User: The target is a Trm112 family protein from Streptomyces: MEKEDPLLKLLVCPLDKGTLILNPSGNSLYNPRLCLRYPVIHNVPQLLPTSGEPVSDEEITSLTSHPHTLA

The starting antibody Fv is: VH: EVQLVQSGAEVKKPGDSLKISCKGSGYNIANYLIGWVRQKPGKGLEWMGIILSAISFIRYSPSSLGQVSISVDKSISTAYLQWSSLKASDTAMYYCARTLGDASKDDVTYAYAYWGQGTLVTVSS VL: QSVLTQPPSVSAAPGQKVTISCSGSNSDIGDNDVSWYQQLPETAPKLLIYENNKRASGIPDRFSGSKSGTSATLGITGLQTGDEADYYCGTLIGDTFLMVFGTGTKVTVL

Modelled complex:
């Protein structure tokens, strides 16, 4: 999934309805508030609540604390 | 038929450990948000926490965090609320509740549609 | 932290209407769906209304819900003696993913 995809503005976490962050490789969407990731499979976000996977605070921090990694 | 059946009343002393149970039937417990709600004598409802065990997602209220543990044994369709050391202030009725929507079907609604009958926990010295 | 404030009590004669307010903030009621619960004496709570205005299965249409801004309202028309209970609103606090209940309202049928 491309980082400039206009669909990103429409996608929300199925649990808290908040915004999601796409990882640099475009294959995962993150909820940094609940520490969850959702896979993007064949360019299709998997946004069922049960498609979520818990992630560590370190994984979230590395995604959000380096602004140049968003490039 | 959706049911939640809780374990029986408990009389305990401060410092005792306790694990109370909530057995769900008629659905796959792992795919539903299961919450715990307490009601102290003469008081209102207080949300304690919630679990979606299919993905090991757990959230606690600020007052419950570090004070209790919420878990699910999926093999016997049973949720648990557990204390390592009870206090007299833990005296309350404890309810488990299941949300309306199935989390495997993109229909999560934060409304507790099904409630257990309650477990009265009395902690006295 | 967030508090959903309800009047402590309301009362009316049989057949009349009561309304119960639930006051909160943008981060709870404003941004999130409201549910309403009935707790009859010595029983577990029962869901009445979810998603602001939808009745749960088996709930008669004399129970209604609405939301405007940071406030929600439960309406009970055709009040019956069996409606004498405690009533609670509930919602999610979106920023912290904390679910909260209102302070509760006792309905008395005169």
């Amino acid at each position: 999934m491309e980082k400039e995809d206009p669909l990103l503005k429409l996608l929300v976490c199925p649990l808290d309805k908040g915004t999601l962050i796409l990882n640099p490789s475009g294959n995962s969407l993150y909820n940094p508030r609940l520490c969850l990731r959702y896979p993007v499979i064949h360019n299709v976000p998997q946004l069922l609540p049960t498609s979520g996977e818990p992630v560590s605070d370190e994984e979230i921090t590395s995604l959000t604390s380096h602004p140049h990694t968003l490039a | 038929e959706v049911q939640l059946v809780q374990s029986g009343a408990e009389v305990k002393k401060p410092g005792d450990s306790l694990k109370i149970s909530c057995k769900g039937s008629g659905y796959n417990i792992a795919n539903y948000l299961i919450g715990w709600v307490r009601q102290k004598p003469g008081k209102g409802l207080e949300w304690m926490g919630i679990i979606l065990s299919a993905i090991s997602f757990i959230r606690y209220s600020p007052s419950s965090l570090g004070q209790v543990s919420i878990s699910v044994d999926k093999s016997i369709s049973t949720a648990y609320l557990q204390w390592s050391s009870l206090k007299a202030s833990d005296t309350a009725m404890y309810y488990c509740a299941r949300t309306l929507g199935d989390a495997s079907k993109d229909d999560v609604t934060y409304a507790y549609a099904y409630w257990g009958q309650g477990t009265l926990v009395t902690v006295s010295s | 932290q967030s508090v959903l404030t309800q009047p402590p009590s309301v009362s009316a004669a049989p057949g009349q209407k009561v309304t119960i307010s639930c006051s909160g903030s943008n981060s709870d009621i404003g941004d999130n769906d409201v549910s309403w619960y009935q707790q009859l004496p010595e029983t577990a709570p029962k869901l009445l209304i979810y998603e602001n205005n939808k009745r749960a299965s088996g709930i008669p249409d004399r129970f209604s819900g609405s939301k405007s801004g940071t406030s929600a309202t439960l309406g009970i028309t055709g009040l019956q003696t069996g409606d004498e209970a405690d009533y609670y609103c509930g919602t999610l606090i979106g920023d912290t993913f904390l679910m909260v209940f209102g302070t509760g309202t006792k309905v008395t049928v005169l």

Reply: Every structure and binding effect discussed here is computed, not measured.

User: Numbering each chain sequentially, what happens with alanine in place of heavy-chain Phe57, asparagine in place of Asp106 and glycine in place of Val108?

Reply: Predicted binding is much weaker. Originally, Phe57 rests against target Leu15, Leu34 and Leu36, Asp106 against Leu48, and Val108 against Pro49. The mutant has no reliable pose; lost hydrophobic packing is a plausible cause.

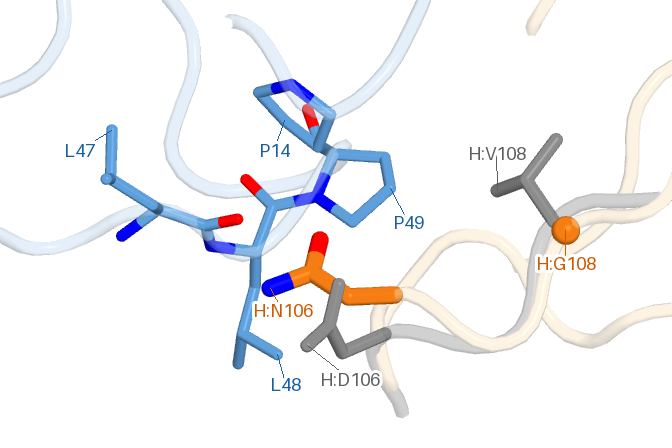
Heavy-chain Asn106 and Gly108 overlaid on the earlier pose near target Leu48 and Pro49, with old side chains gray, new ones orange and target residues blue. These views use one predicted model apiece and draw its polar contacts as dashes; some don't hold up in repeat predictions, and the text doesn't count them.

User: And leucine in place of light-chain Gly94?

Reply: The calculation strongly favors it. Glycine only grazes target Asp16, whereas leucine packs against Asp16 and Lys17, probably using their side-chain carbons. Although heavy-chain Leu52 and Tyr110 lose some packing, this mutant becomes the running best.

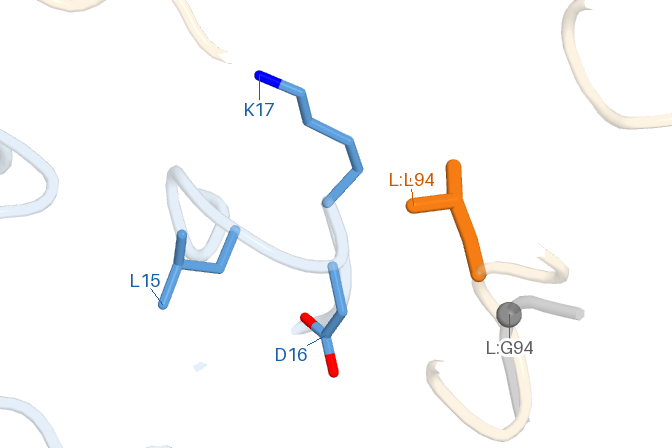
Light-chain Leu94 beside target Leu15, Asp16 and Lys17.

User: What about tryptophan in place of heavy-chain Val108?

Reply: Predicted affinity is far lower. Both side chains meet target Pro49, but heavy-chain Asp106 loses its contact with that proline. The bulky ring may disturb CDR-H3.

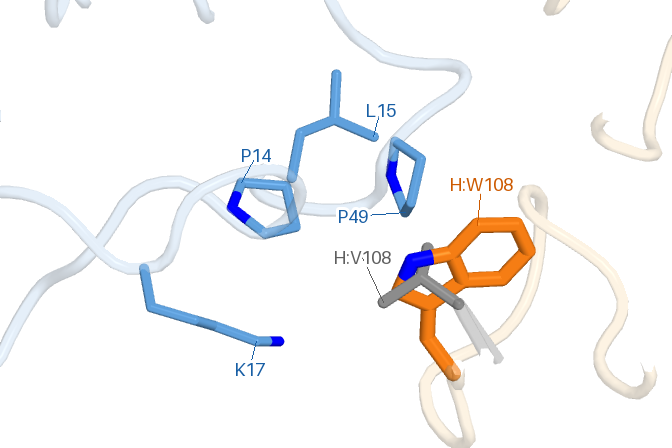
Heavy-chain Trp108 near target Leu15 and Pro49.

User: Suppose we put glutamate in place of heavy-chain Val108, phenylalanine in place of light-chain Leu94 and leucine in place of light-chain Phe97?

Reply: That is predicted to be very harmful. In the running best, Val108 touches target Pro49, Leu94 touches Asp16 and Lys17, and Phe97 touches Leu15, Asp16 and Leu34. The mutant cannot be placed confidently, and no single edit can be blamed.

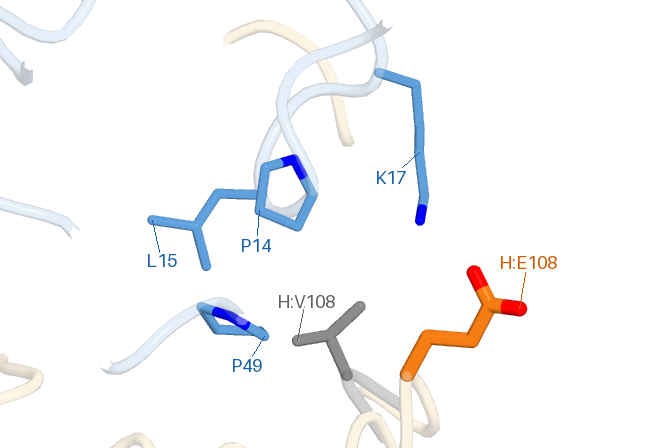
Heavy-chain Glu108 overlaid on the earlier pose near target Lys17 and Pro49.

User: In the heavy chain, how about threonine in place of Asn31, tyrosine in place of Phe57 and methionine in place of Asp106?

Reply: Predicted binding is weaker. Position 31 still skims target Thr50. Tyr57 keeps Leu34 and Leu36, adding Pro54 and a hydrogen bond to the Leu34 backbone, while Met106 trades Pro49 for Pro14. Light-chain Phe97 loses target Asp16, but these contacts do not clearly explain the decline.

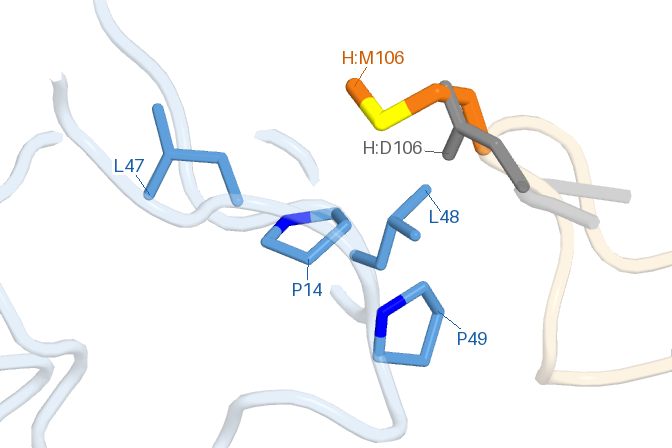
Heavy-chain Met106 near target Pro14, Leu48 and Pro49.

User: What does aspartate in place of heavy-chain Phe57 do?

Reply: It is strongly disfavored by the calculation, and no dependable pose emerges. The original ring covers target Leu34 and Leu36, a nonpolar patch that a short, charged side chain probably suits poorly.

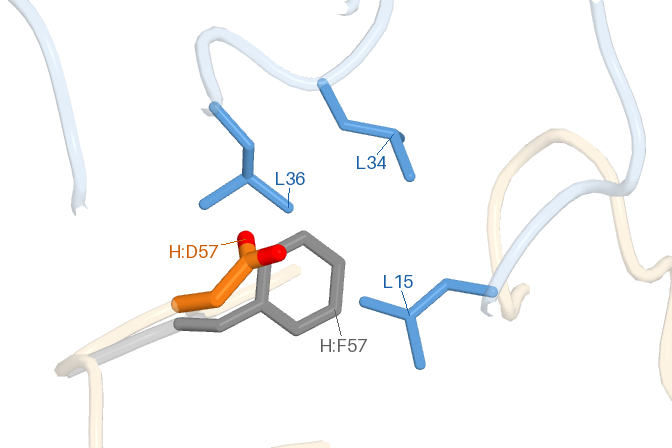
Heavy-chain Asp57 overlaid on the earlier pose near target Leu15, Leu34 and Leu36.

User: And leucine in place of both heavy-chain Arg59 and Asp106, with threonine in place of Ser104?

Reply: Predicted affinity is much lower. Beforehand, Arg59 brushes target Arg33 and Leu34, Ser104 brushes Leu48 and Thr50, and Asp106 lies against Leu48 and Pro49. With the mutant's placement uncertain, the cause is unclear.

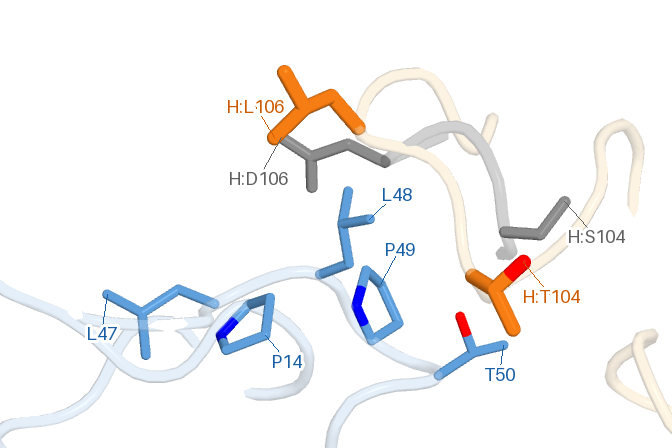
Heavy-chain Leu106 and Thr104 overlaid on the earlier pose near target Leu48, Pro49 and Thr50.

User: How does tryptophan in place of heavy-chain Tyr110 fare?

Reply: It is predicted to be harmful. Tyrosine hydrogen-bonds to the backbone of target Leu15, while tryptophan only packs against that residue. Heavy-chain Asp106 also loses its packing. The missing bond may outweigh new contacts from heavy-chain Leu52 and Ala103.

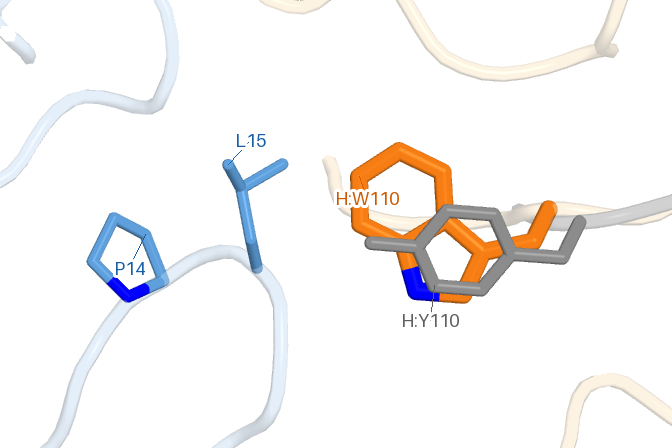
Heavy-chain Trp110 beside target Pro14 and Leu15.

User: What about glutamate in place of heavy-chain Asp106?

Reply: Predicted binding is about the same, so aspartate stays. The longer acid loosens contact with target Leu48 and Pro49, perhaps offset by new hydrogen bonds from heavy-chain Arg59 and Ala103 to the target backbone.

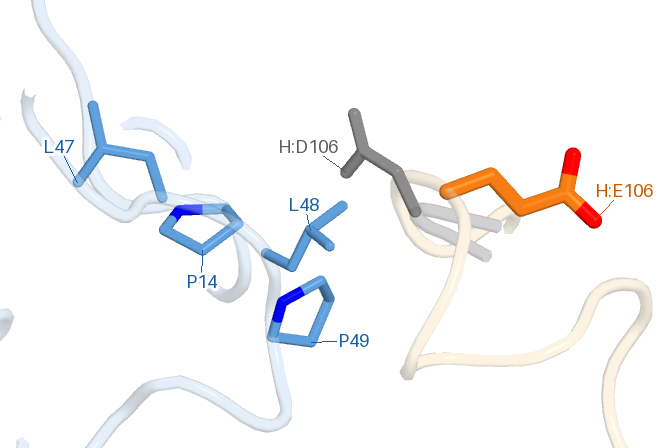
Heavy-chain Glu106 near target Leu48 and Pro49.

User: And tyrosine in place of heavy-chain Phe57, phenylalanine in place of light-chain Leu94 and tryptophan in place of light-chain Phe97?

Reply: The calculation heavily disfavors this mutant. Tyr57 again bonds to the backbone of target Leu34, but position 94 loses Lys17, position 97 loses Asp16, and heavy-chain Asp106 loses its packing. The larger rings may fit CDR-L3 poorly, though neither is tested alone.

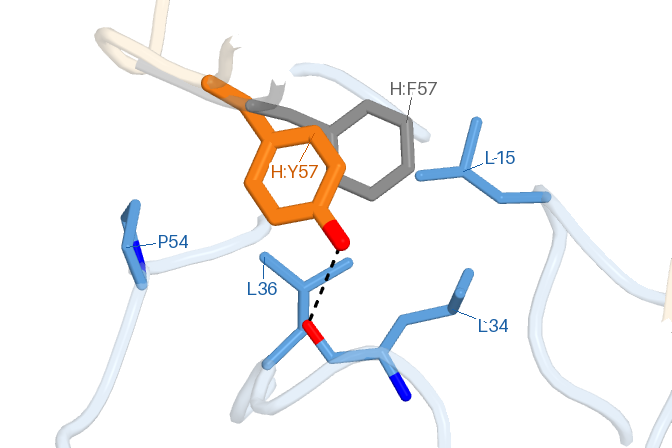
Heavy-chain Tyr57 beside target Leu34, Leu36 and Pro54.

User: In the heavy chain, what of serine in place of Asn31, arginine in place of Ala54 and phenylalanine in place of Tyr110?

Reply: Predicted binding is far weaker, with no trustworthy pose. Asn31 and Ala54 only graze target Thr50 beforehand. Phenylalanine lacks the hydroxyl that lets Tyr110 bond to target Leu15, which may contribute.

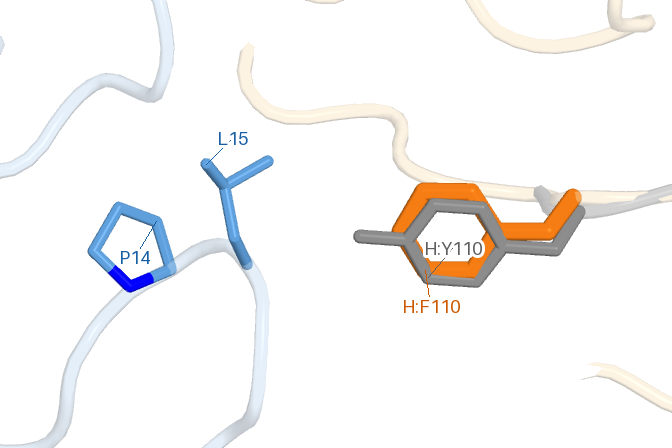
Heavy-chain Phe110 overlaid on the earlier pose near target Pro14 and Leu15.

User: How about isoleucine in place of light-chain Phe97?

Reply: Predicted affinity is lower. Isoleucine retains target Asp16 and Leu34 but loses Leu15. Heavy-chain Val108 picks up that leucine, apparently without making up for the ring's broader reach.

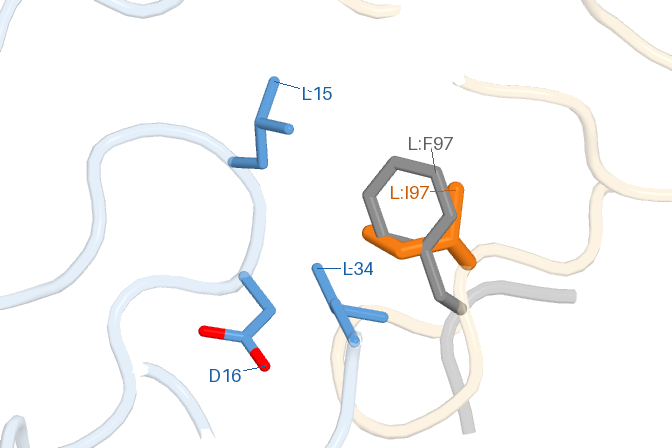
Light-chain Ile97 near target Leu15, Asp16 and Leu34.

User: And phenylalanine in place of heavy-chain Leu33?

Reply: Predicted binding is stronger. Leucine makes no steady target contact, whereas the ring reaches from CDR-H1 to target Leu15, likely burying more nonpolar surface. Light-chain Phe97 loses target Asp16, yet the edit joins the running best.

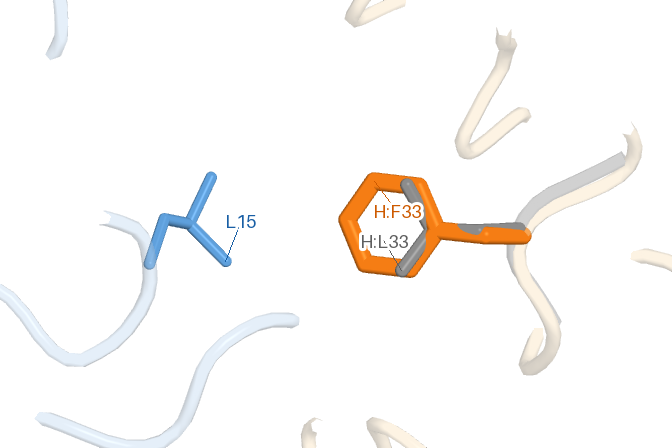
Heavy-chain Phe33 beside target Leu15.

User: What about phenylalanine in place of heavy-chain Leu52, tyrosine in place of heavy-chain Ala54 and proline in place of light-chain Ala56?

Reply: Together they are predicted to be helpful, and all are carried forward. Glancing contacts become packing, Phe52 against target Pro49 and Tyr54 against Thr50, though heavy-chain Val108 loses its hold on Pro49. Position 56 has no steady contact before or after, so the rings seem the likelier contributors, but no mutant separates the edits.

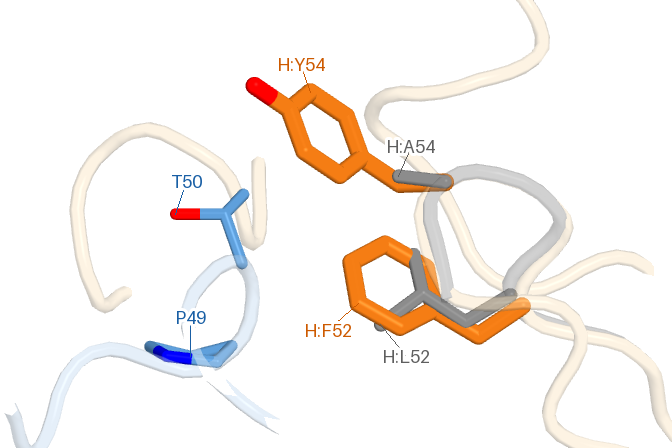
Heavy-chain Phe52 and Tyr54 beside target Pro49 and Thr50.

User: What does leucine in place of heavy-chain Ala103 do?

Reply: It is predicted to be harmless but no help, so alanine stays. Either residue rests on target Pro49. Heavy-chain Phe52 gains target Thr50, while heavy-chain Phe57 loses target Leu15.

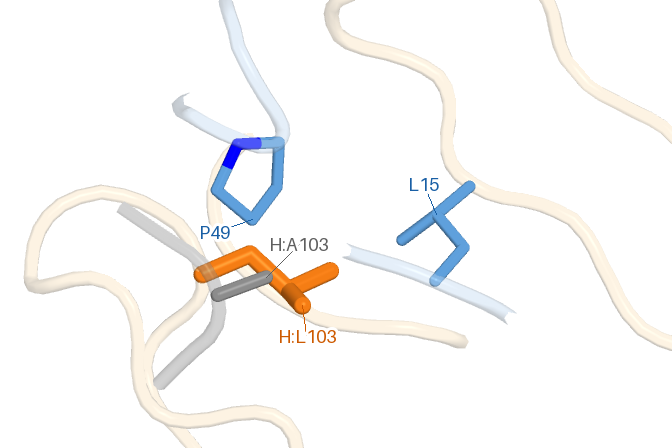
Heavy-chain Leu103 near target Leu15 and Pro49.

User: And that same edit with alanine in place of heavy-chain Asp106 and arginine in place of light-chain Asp95?

Reply: Predicted affinity is essentially unchanged, and the running best stands. Leu103 keeps target Pro49, Ala106 only skims Leu48 and Pro49, and position 95 loses a faint contact with Arg33. The packing of heavy-chain Asp106 therefore looks dispensable here.

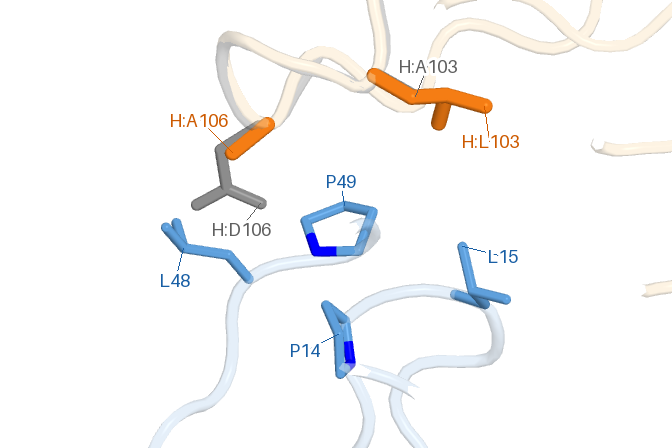
Heavy-chain Leu103 and Ala106 near target Leu48 and Pro49.

User: Which design is best overall?

Reply: The one with heavy-chain Phe33, Phe52 and Tyr54 and light-chain Pro56 and Leu94. Its predicted binding is far stronger than the starting design's, and its interface is modelled with confidence.

Its sequence is: VH: EVQLVQSGAEVKKPGDSLKISCKGSGYNIANYFIGWVRQKPGKGLEWMGIIFSYISFIRYSPSSLGQVSISVDKSISTAYLQWSSLKASDTAMYYCARTLGDASKDDVTYAYAYWGQGTLVTVSS VL: QSVLTQPPSVSAAPGQKVTISCSGSNSDIGDNDVSWYQQLPETAPKLLIYENNKRPSGIPDRFSGSKSGTSATLGITGLQTGDEADYYCGTLILDTFLMVFGTGTKVTVL

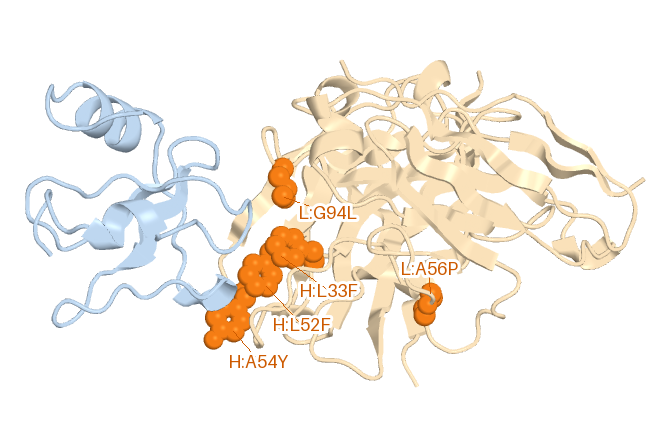
The whole final complex, with the target pale blue, the binder pale orange and side chains that differ from the start as orange spheres.

User: What does this target want from a binder?

Reply: The predictions favor aromatic cover for target Leu15, Leu34 and Leu36, supplied by phenylalanines at heavy-chain 33 and 57 and light-chain 97. They also favor leucine at light-chain 94 against target Asp16, and tyrosine at heavy-chain 110 to hydrogen-bond with the target's Leu15 backbone. Rings at heavy-chain 52 and 54, favored within a combined mutant, cover target Pro49 and Thr50.

Heavy-chain 103 and 106 tolerate some variation. The predictions argue against aspartate at heavy-chain 57, isoleucine at light-chain 97 and tryptophan at heavy-chain 108 or 110. Extra bulk appears most useful where the existing residue falls short of the target.